# A nanobody against an acidic helix of a flavodoxin-like protein

A helix studded with glutamates poses an awkward problem in recognition. Its carboxylates are well hydrated, so a partner must cover the nearby nonpolar surface without leaving those charges stranded. The site in this case, on an archaeal flavodoxin-like domain-containing protein, comprised such a helix, its flanking loops and a neighbouring strand.

Target sequence: MKVVVVYYSKTGNTKSIAEIIAEKSKAKIIPINLLEKKGRGTEEERLKEAELFKQALNESEKADLLFIGTSTSFKQAQSKIRRFTKSVNAKNIGLFCTFTKDVGITLTELEEILSENNITIIGMQEFGGLKTGQFKELVNEERKKYIVKAEKFAEQCLEKIKRTEK

Starting nanobody: EVQLQESGGGLVQAGGSLRLSCAASGSLGSKNIMGWYRQAPGKQREVVAVISRRGYAEYVDSVKGRFTISRDNAKNTVYLQMNSLKPEDTAVYYCNVGFLDYDDYQEWGKGTLVTVSS

All structures were computed, and every statement about binding came from a predicted interface, not a measurement. Residues are numbered sequentially along each chain, not by an antibody scheme.

In the starting model, the binder's three recognition loops, CDR1 to CDR3, met the target helix spanning Thr106 to Leu114. Each variant was made from the current lead, initially the starting nanobody, and compared with it. Swapped residues always belong to the binder, and the partners they touch to the target.

## 1. Gly98Tyr + Asp101Leu

Neither of these CDR3 residues had a steady partner. The swaps were predicted to be helpful, and the variant became the current lead. Tyr98 hydrogen-bonded to Gln76 and rested against Ile105, while Leu101 made no lasting contact. The ring probably filled space that glycine left empty, although removing a negative charge near an acidic target may also have contributed.

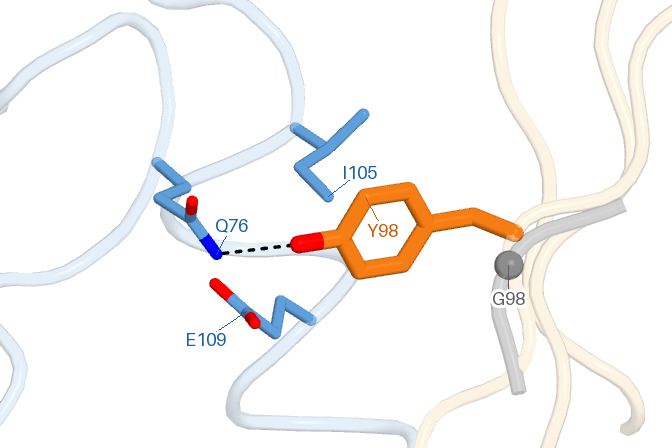
Gly98Tyr is shown with the old residue in gray, the new side chain in orange and target Gln76, Ile105 and Glu109 in blue. The close-ups each come from a single predicted structure, whose polar contacts are dashed; only those that persist from model to model count as bonds in the text.

## 2. Asn32Ile + Ser52Asp + Arg54Met

In CDR1, the backbone of Asn32 hydrogen-bonded to Glu112. In CDR2, Ser52 hydrogen-bonded to Glu111, and Arg54 formed a salt bridge with the same glutamate. Predicted affinity fell sharply, and no reliable binding pose emerged. Placing an acid beside Glu111 while removing its positive partner was a plausible cause.

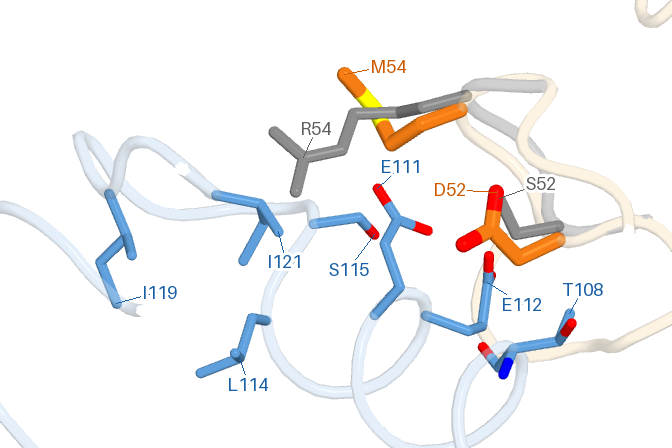
Arg54Met and Ser52Asp are overlaid on the earlier pose, near target Glu111, Glu112 and Ser115.

## 3. Leu100Asn

Leu100 in CDR3 lay against Glu109 and Glu112. This swap was expected to reduce affinity. Asn100 found no steady partner, and binder Tyr98 lost its bond to Gln76. New contacts from binder Leu101 and Tyr102 did not compensate. A polar amide was probably a poorer cover for the glutamates' hydrocarbon stems.

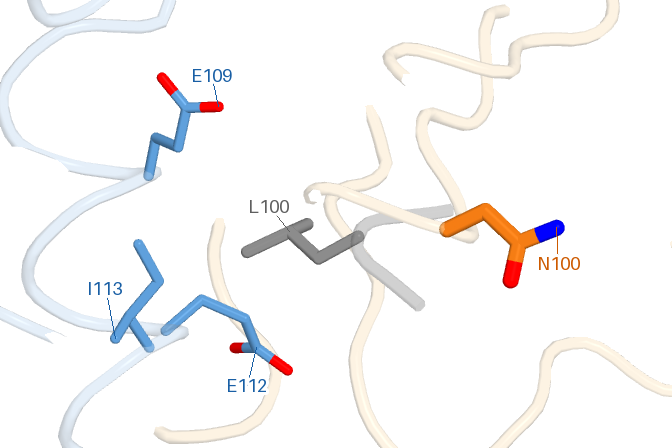
Leu100Asn is shown beside target Glu109, Glu112 and Ile113.

## 4. Arg53Lys + Tyr56Ile + Ala57Ser

Within CDR2, Arg53 made a salt bridge with Glu112 and a hydrogen bond to Ser115, Tyr56 covered Glu111 and Met124, and Ala57 grazed Thr108. The predicted effect was negative, and the binder could not be placed with confidence. Losing arginine's several hydrogen-bond donors or tyrosine's flat face may have mattered, but the effects could not be separated.

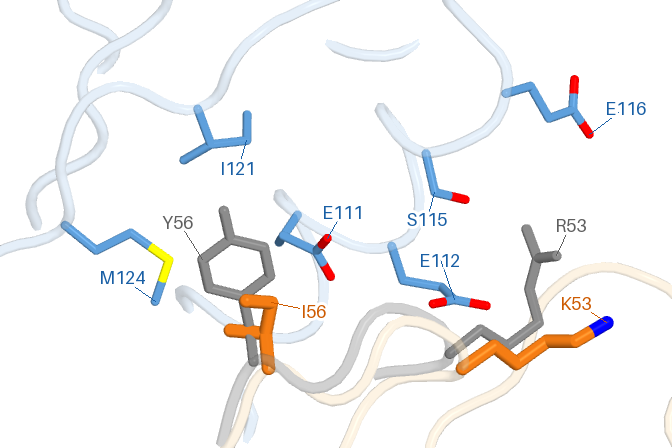
Tyr56Ile and Arg53Lys appear with target Glu111, Glu112, Ser115 and Met124.

## 5. Leu100Pro

Proline replaced the leucine that touched Glu109 and Glu112. Predicted affinity rose substantially, and the swap was carried forward. Pro100 sat against Glu112 and Ile113, and its backbone accepted a hydrogen bond from Lys86. Binder Tyr98 also gained a bond to Glu109, and binder Glu58 one to the Thr106 backbone. Unlike asparagine, proline kept a nonpolar surface here, and its ring may have held CDR3 in a favorable shape.

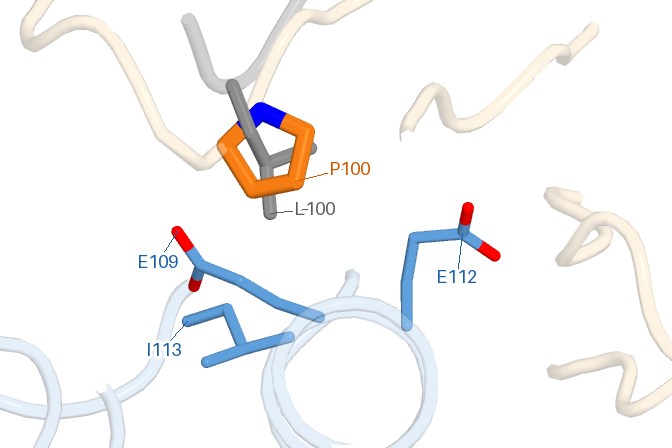
Leu100Pro is shown with target Glu109, Glu112 and Ile113.

## 6. Tyr56His + Leu101Glu

Tyr56 rested on Glu111 and Met124, while Leu101 only brushed Lys86. The pair was predicted to be very harmful. Both new residues kept those contacts, although binder Lys31 no longer lay against Glu112. So small a change in contacts did not explain so large a loss.

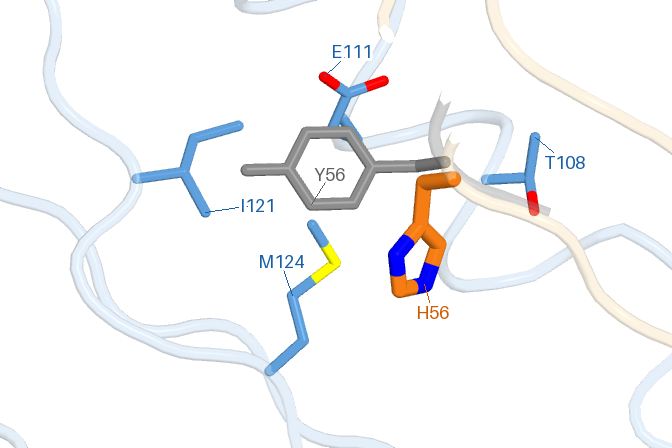
Tyr56His appears beside target Glu111 and Met124.

## 7. Val50Gln + Arg54Tyr + Tyr56Arg

In CDR2, Val50 touched Ile105 and Thr108, Arg54 reached Glu111, Ser115 and the Glu116 backbone, and Tyr56 covered Glu111 and Met124. The predicted effect was strongly negative. Arg56 gained a salt bridge with Glu126, and Tyr54 hydrogen-bonded to Ser115 and Glu116. However, Gln50 lost Thr108, and binder Ser52 lost its bond to Glu111. New polar links apparently could not repay a disturbed fit along the helix.

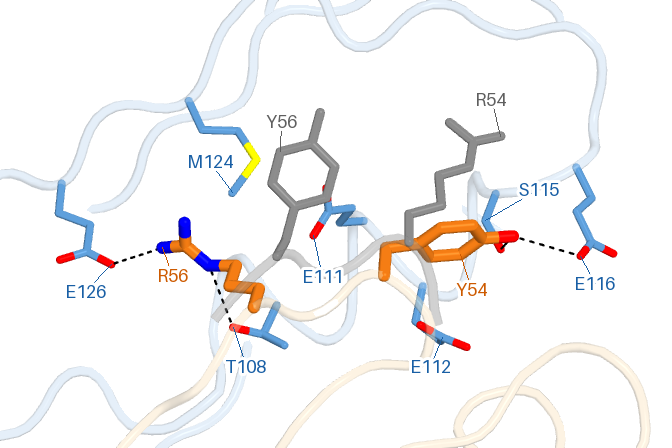
Tyr56Arg and Arg54Tyr are shown with target Thr108, Ser115, Glu116, Met124 and Glu126.

## 8. Tyr102Ser + Asp104Gly

Neither of these CDR3 residues touched the target steadily. The swaps were predicted to be harmless but brought no gain, so the current lead stayed. The new residues also lacked partners. Binder Lys64 gained a salt bridge with Glu126, while binder Asp103 lost one with Lys86 and Pro100 left Glu112, changes that may have balanced out.

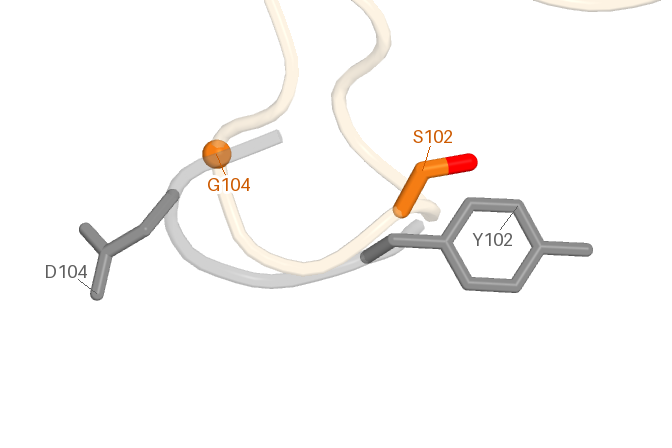
Tyr102Ser and Asp104Gly are shown with no target residue near enough to draw.

## 9. Ile33Pro + Ser52Asp + Arg54Tyr

Ile33 in CDR1 lay across Thr108, Glu109 and Glu112, while Ser52 and Arg54 both engaged Glu111. The combination was expected to reduce affinity greatly, and it gave no dependable pose. Repulsion between Asp52 and Glu111 was again a suspect, though proline could also have distorted CDR1.

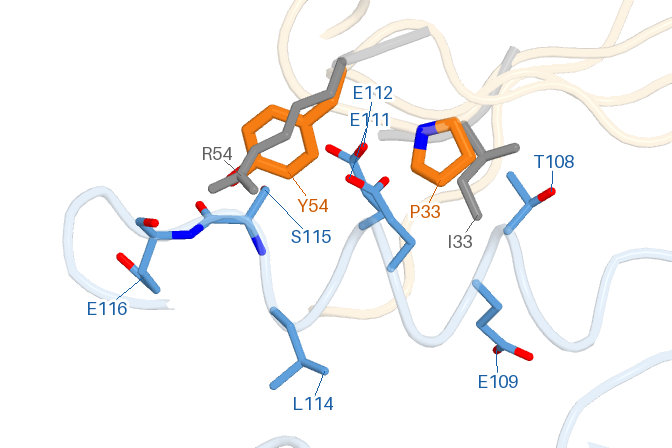
Arg54Tyr and Ile33Pro are superimposed on the earlier pose, with target Thr108, Glu109, Glu112 and Ser115.

## 10. Ile33Val

This swap trimmed one carbon from the side chain touching Thr108, Glu109 and Glu112. Predicted affinity was essentially unchanged, and isoleucine was retained. Val33 kept Thr108 and Glu112, and binder Arg53 gained a bond to Ser115. A smaller branched hydrocarbon seemed sufficient.

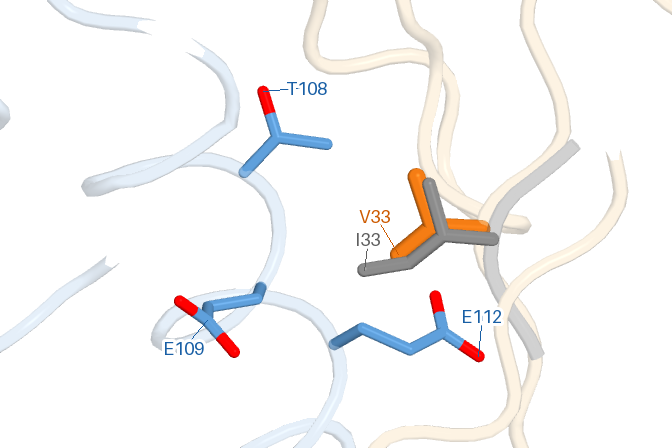
Ile33Val appears with target Thr108, Glu109 and Glu112.

## 11. Ile51Leu + Glu58Asp

In CDR2, Ile51 scarcely reached Thr108. Glu58 touched Val103 and Leu107 and hydrogen-bonded to the backbone of Thr106, Leu107 and Thr108, as well as the Thr108 side chain. Predicted affinity fell steeply. Leu51 remained marginal, whereas Asp58 lost all those contacts yet stayed near the like-charged Glu126. Aspartate was probably too short to reach the free backbone NH groups in the helix's first turn.

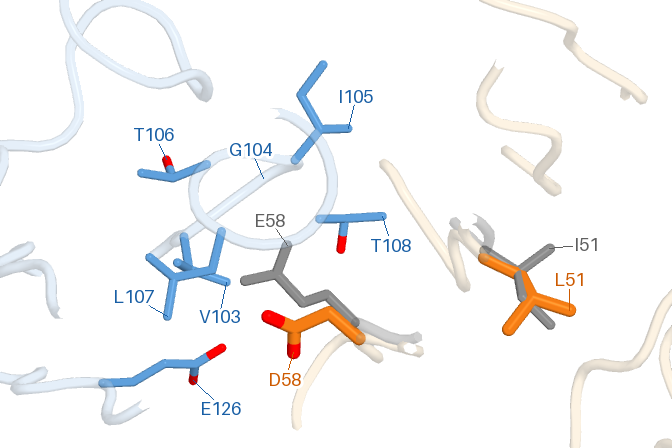
Glu58Asp and Ile51Leu are shown with target Val103 through Thr108 and Glu126.

## 12. Ser30Glu + Tyr56Phe + Glu58Gln

Ser30 in CDR1 grazed Glu112, Tyr56 covered Glu111 and Met124, and Glu58 capped the helix close to Glu126. The swaps were expected to enhance affinity, and all three entered the current lead. Glu30 had no steady partner, and Phe56 kept the ring's contacts. Gln58 preserved the cap and hydrogen-bonded to Glu126, which also gained a salt bridge from binder Lys64. Relief of charge repulsion without loss of reach was the likeliest reason, although no variant isolated it.

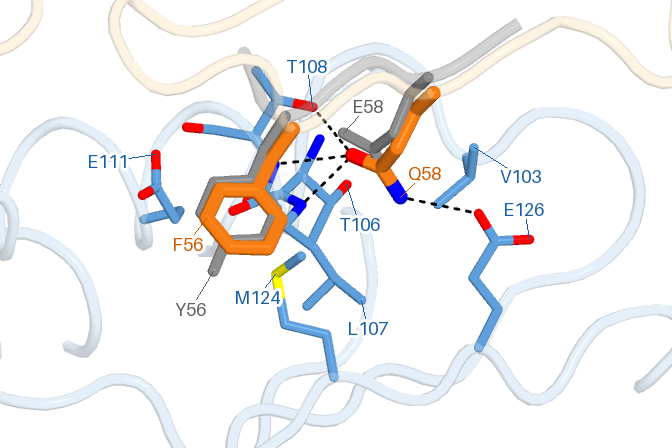
Glu58Gln and Tyr56Phe appear with target Thr106, Leu107, Thr108, Glu111, Met124 and Glu126.

## 13. Gln58Tyr + Leu101Pro

Gln58 bonded to the helix's first turn and to Glu126, and Leu101 now leaned on Lys86. This variant was predicted to be markedly harmful. Tyr58 contacted the target loop at Asp102, Val103 and Gly104 instead of capping the helix. Pro101 hardly reached Lys86, and binder Lys64 lost its salt bridge. The bulky ring probably could not reproduce glutamine's geometry, though proline may have added to the cost.

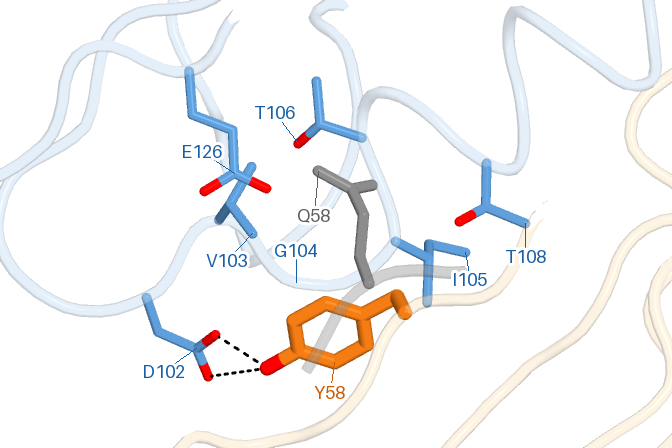
Gln58Tyr is shown with target Asp102, Val103, Gly104, Thr108 and Glu126.

## 14. Phe56Leu

Phe56 lay over Glu111 and Met124. With leucine in its place, predicted affinity fell. Leu56 kept both partners and added Thr108, so no lost contact explained the result. A flat ring may have matched this surface more closely than a branched chain.

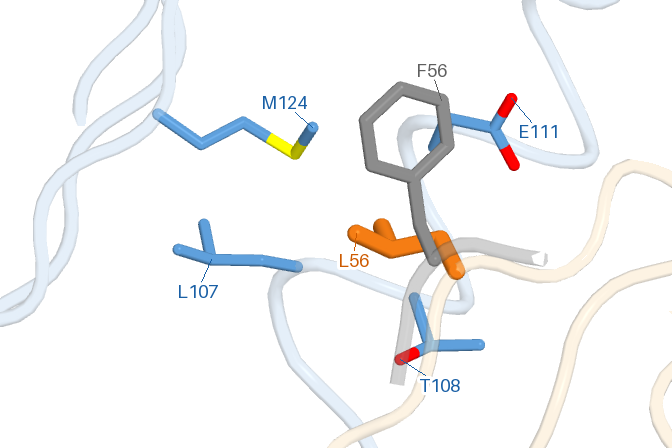
Phe56Leu appears beside target Thr108, Glu111 and Met124.

## 15. Phe56Tyr + Pro100Leu + Leu101Asp

Phe56 touched Glu111 and Met124, Pro100 touched Glu112 and Ile113, and Leu101 touched Lys86. The predicted effect was negative. Tyr56 added Ile121 and Leu100 kept proline's partners, but Asp101 did not pair with Lys86, and binder Tyr98 lost Glu109. This fitted the idea that proline helped to position CDR3, though the other swaps could have contributed.

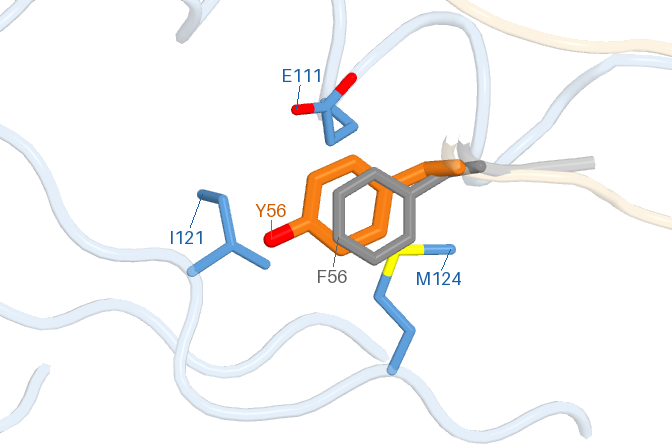
Phe56Tyr is shown with target Glu111, Ile121 and Met124.

## 16. Ile33Gln + Ile51Ala + Ser52Pro

Ile33 spanned Thr108, Glu109 and Glu112, Ile51 skimmed Thr108, and Ser52 bonded to Glu111. The swaps were expected to reduce affinity severely, and the modelled pose was unreliable. Losing serine's hydroxyl and isoleucine's nonpolar cover may have undermined the centre of the interface.

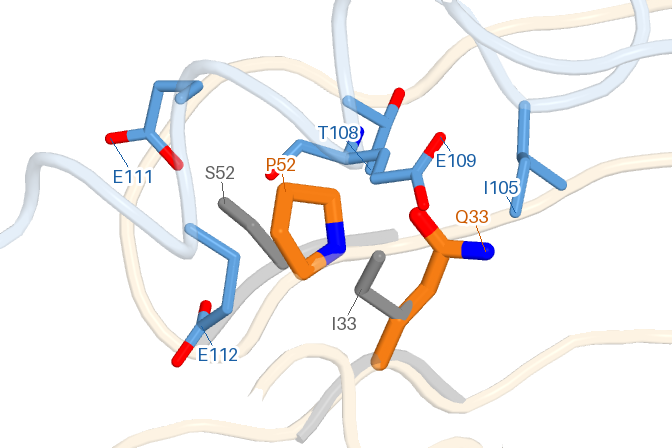
Ile33Gln and Ser52Pro are placed on the earlier pose, near target Thr108, Glu109, Glu111 and Glu112.

## 17. Ile51Ala + Phe56Ser + Tyr98Pro

Ile51 lay just within reach of Thr108, Phe56 covered Glu111 and Met124, and Tyr98 bonded to Gln76 and Glu109 while touching Ile105. Predicted affinity fell a long way. Ser56 bonded to Glu111 and still met Met124, but Pro98 kept only Ile105, and binder Arg53 lost its salt bridge with Glu112. Removing both aromatic rings probably left too much surface poorly covered.

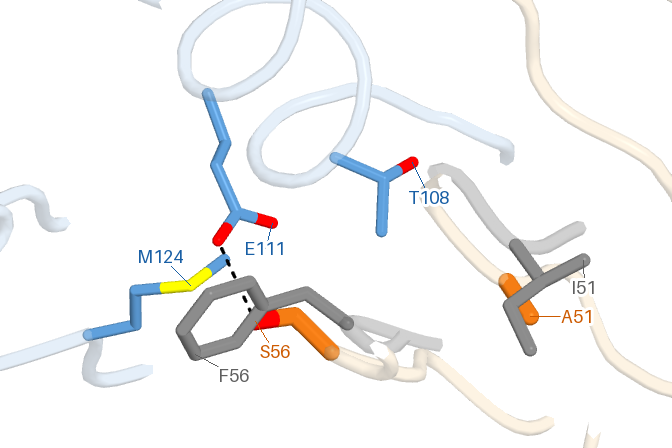
Phe56Ser and Ile51Ala appear with target Thr108, Glu111 and Met124.

## 18. Phe56Gln

A flexible amide replaced the ring lying on Glu111 and Met124. The swap was predicted to be harmful. Gln56 kept both partners, but binder Arg54 lost its salt bridge with Glu111, and binder Val47 left target Gly104. As with leucine, touching the same residues seemed no substitute for the ring's shape.

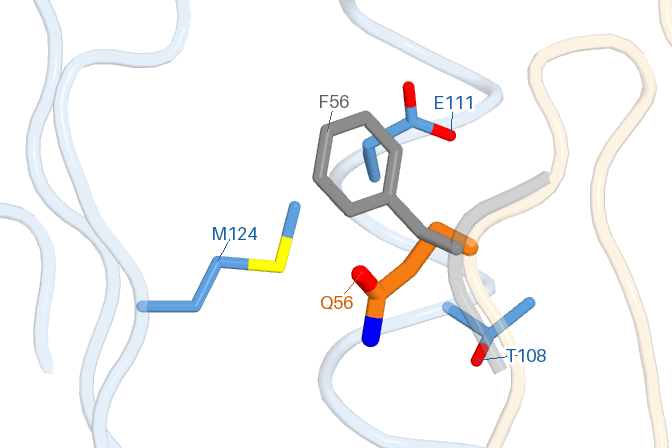
Phe56Gln is shown beside target Thr108, Glu111 and Met124.

## The resulting design

The best design overall was variant 12, with a predicted affinity far above that of the start and a confidently modelled interface. It carried Ser30Glu + Tyr56Phe + Glu58Gln + Gly98Tyr + Leu100Pro + Asp101Leu.

Final sequence: EVQLQESGGGLVQAGGSLRLSCAASGSLGEKNIMGWYRQAPGKQREVVAVISRRGFAQYVDSVKGRFTISRDNAKNTVYLQMNSLKPEDTAVYYCNVYFPLYDDYQEWGKGTLVTVSS

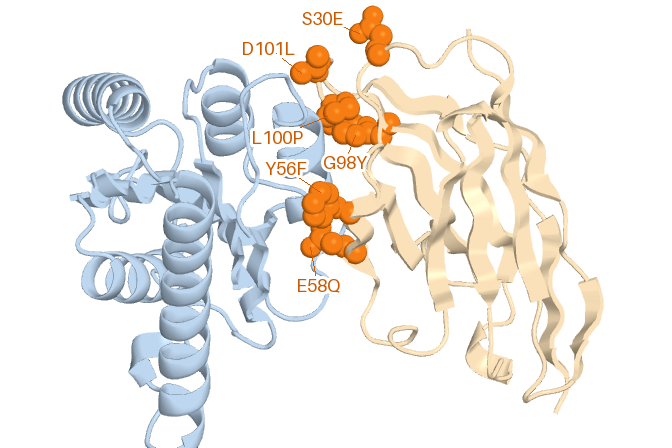
The whole final complex is shown with the target in pale blue, the binder in pale orange and the side chains that differ from the start as orange spheres.

## What this target wants from a binder

At the start of the target helix, the predictions favored a side chain at binder position 58 that could bond to the exposed backbone. Glutamine did so without repelling target Glu126, whereas aspartate and tyrosine lost the cap. At binder position 56, they favored a six-membered aromatic ring over Glu111 and Met124. Phenylalanine outperformed leucine and glutamine, but was never compared with tyrosine in isolation.

Along the helix, the favored designs kept a branched nonpolar residue at binder position 33, and met the target glutamates with Ser52, Arg53 and Arg54, although those three were only changed in combinations. In CDR3, Pro100 gave the clearest single predicted gain, alongside a Tyr98 that combined packing with hydrogen bonds. Binder positions 102 and 104 tolerated smaller residues.

The predictions argued against an acid or proline at binder position 52, asparagine at 100, and giving up the ring at 56 or the cap at 58. Overall, they favored a close fit to the helix over additional polar contacts around it.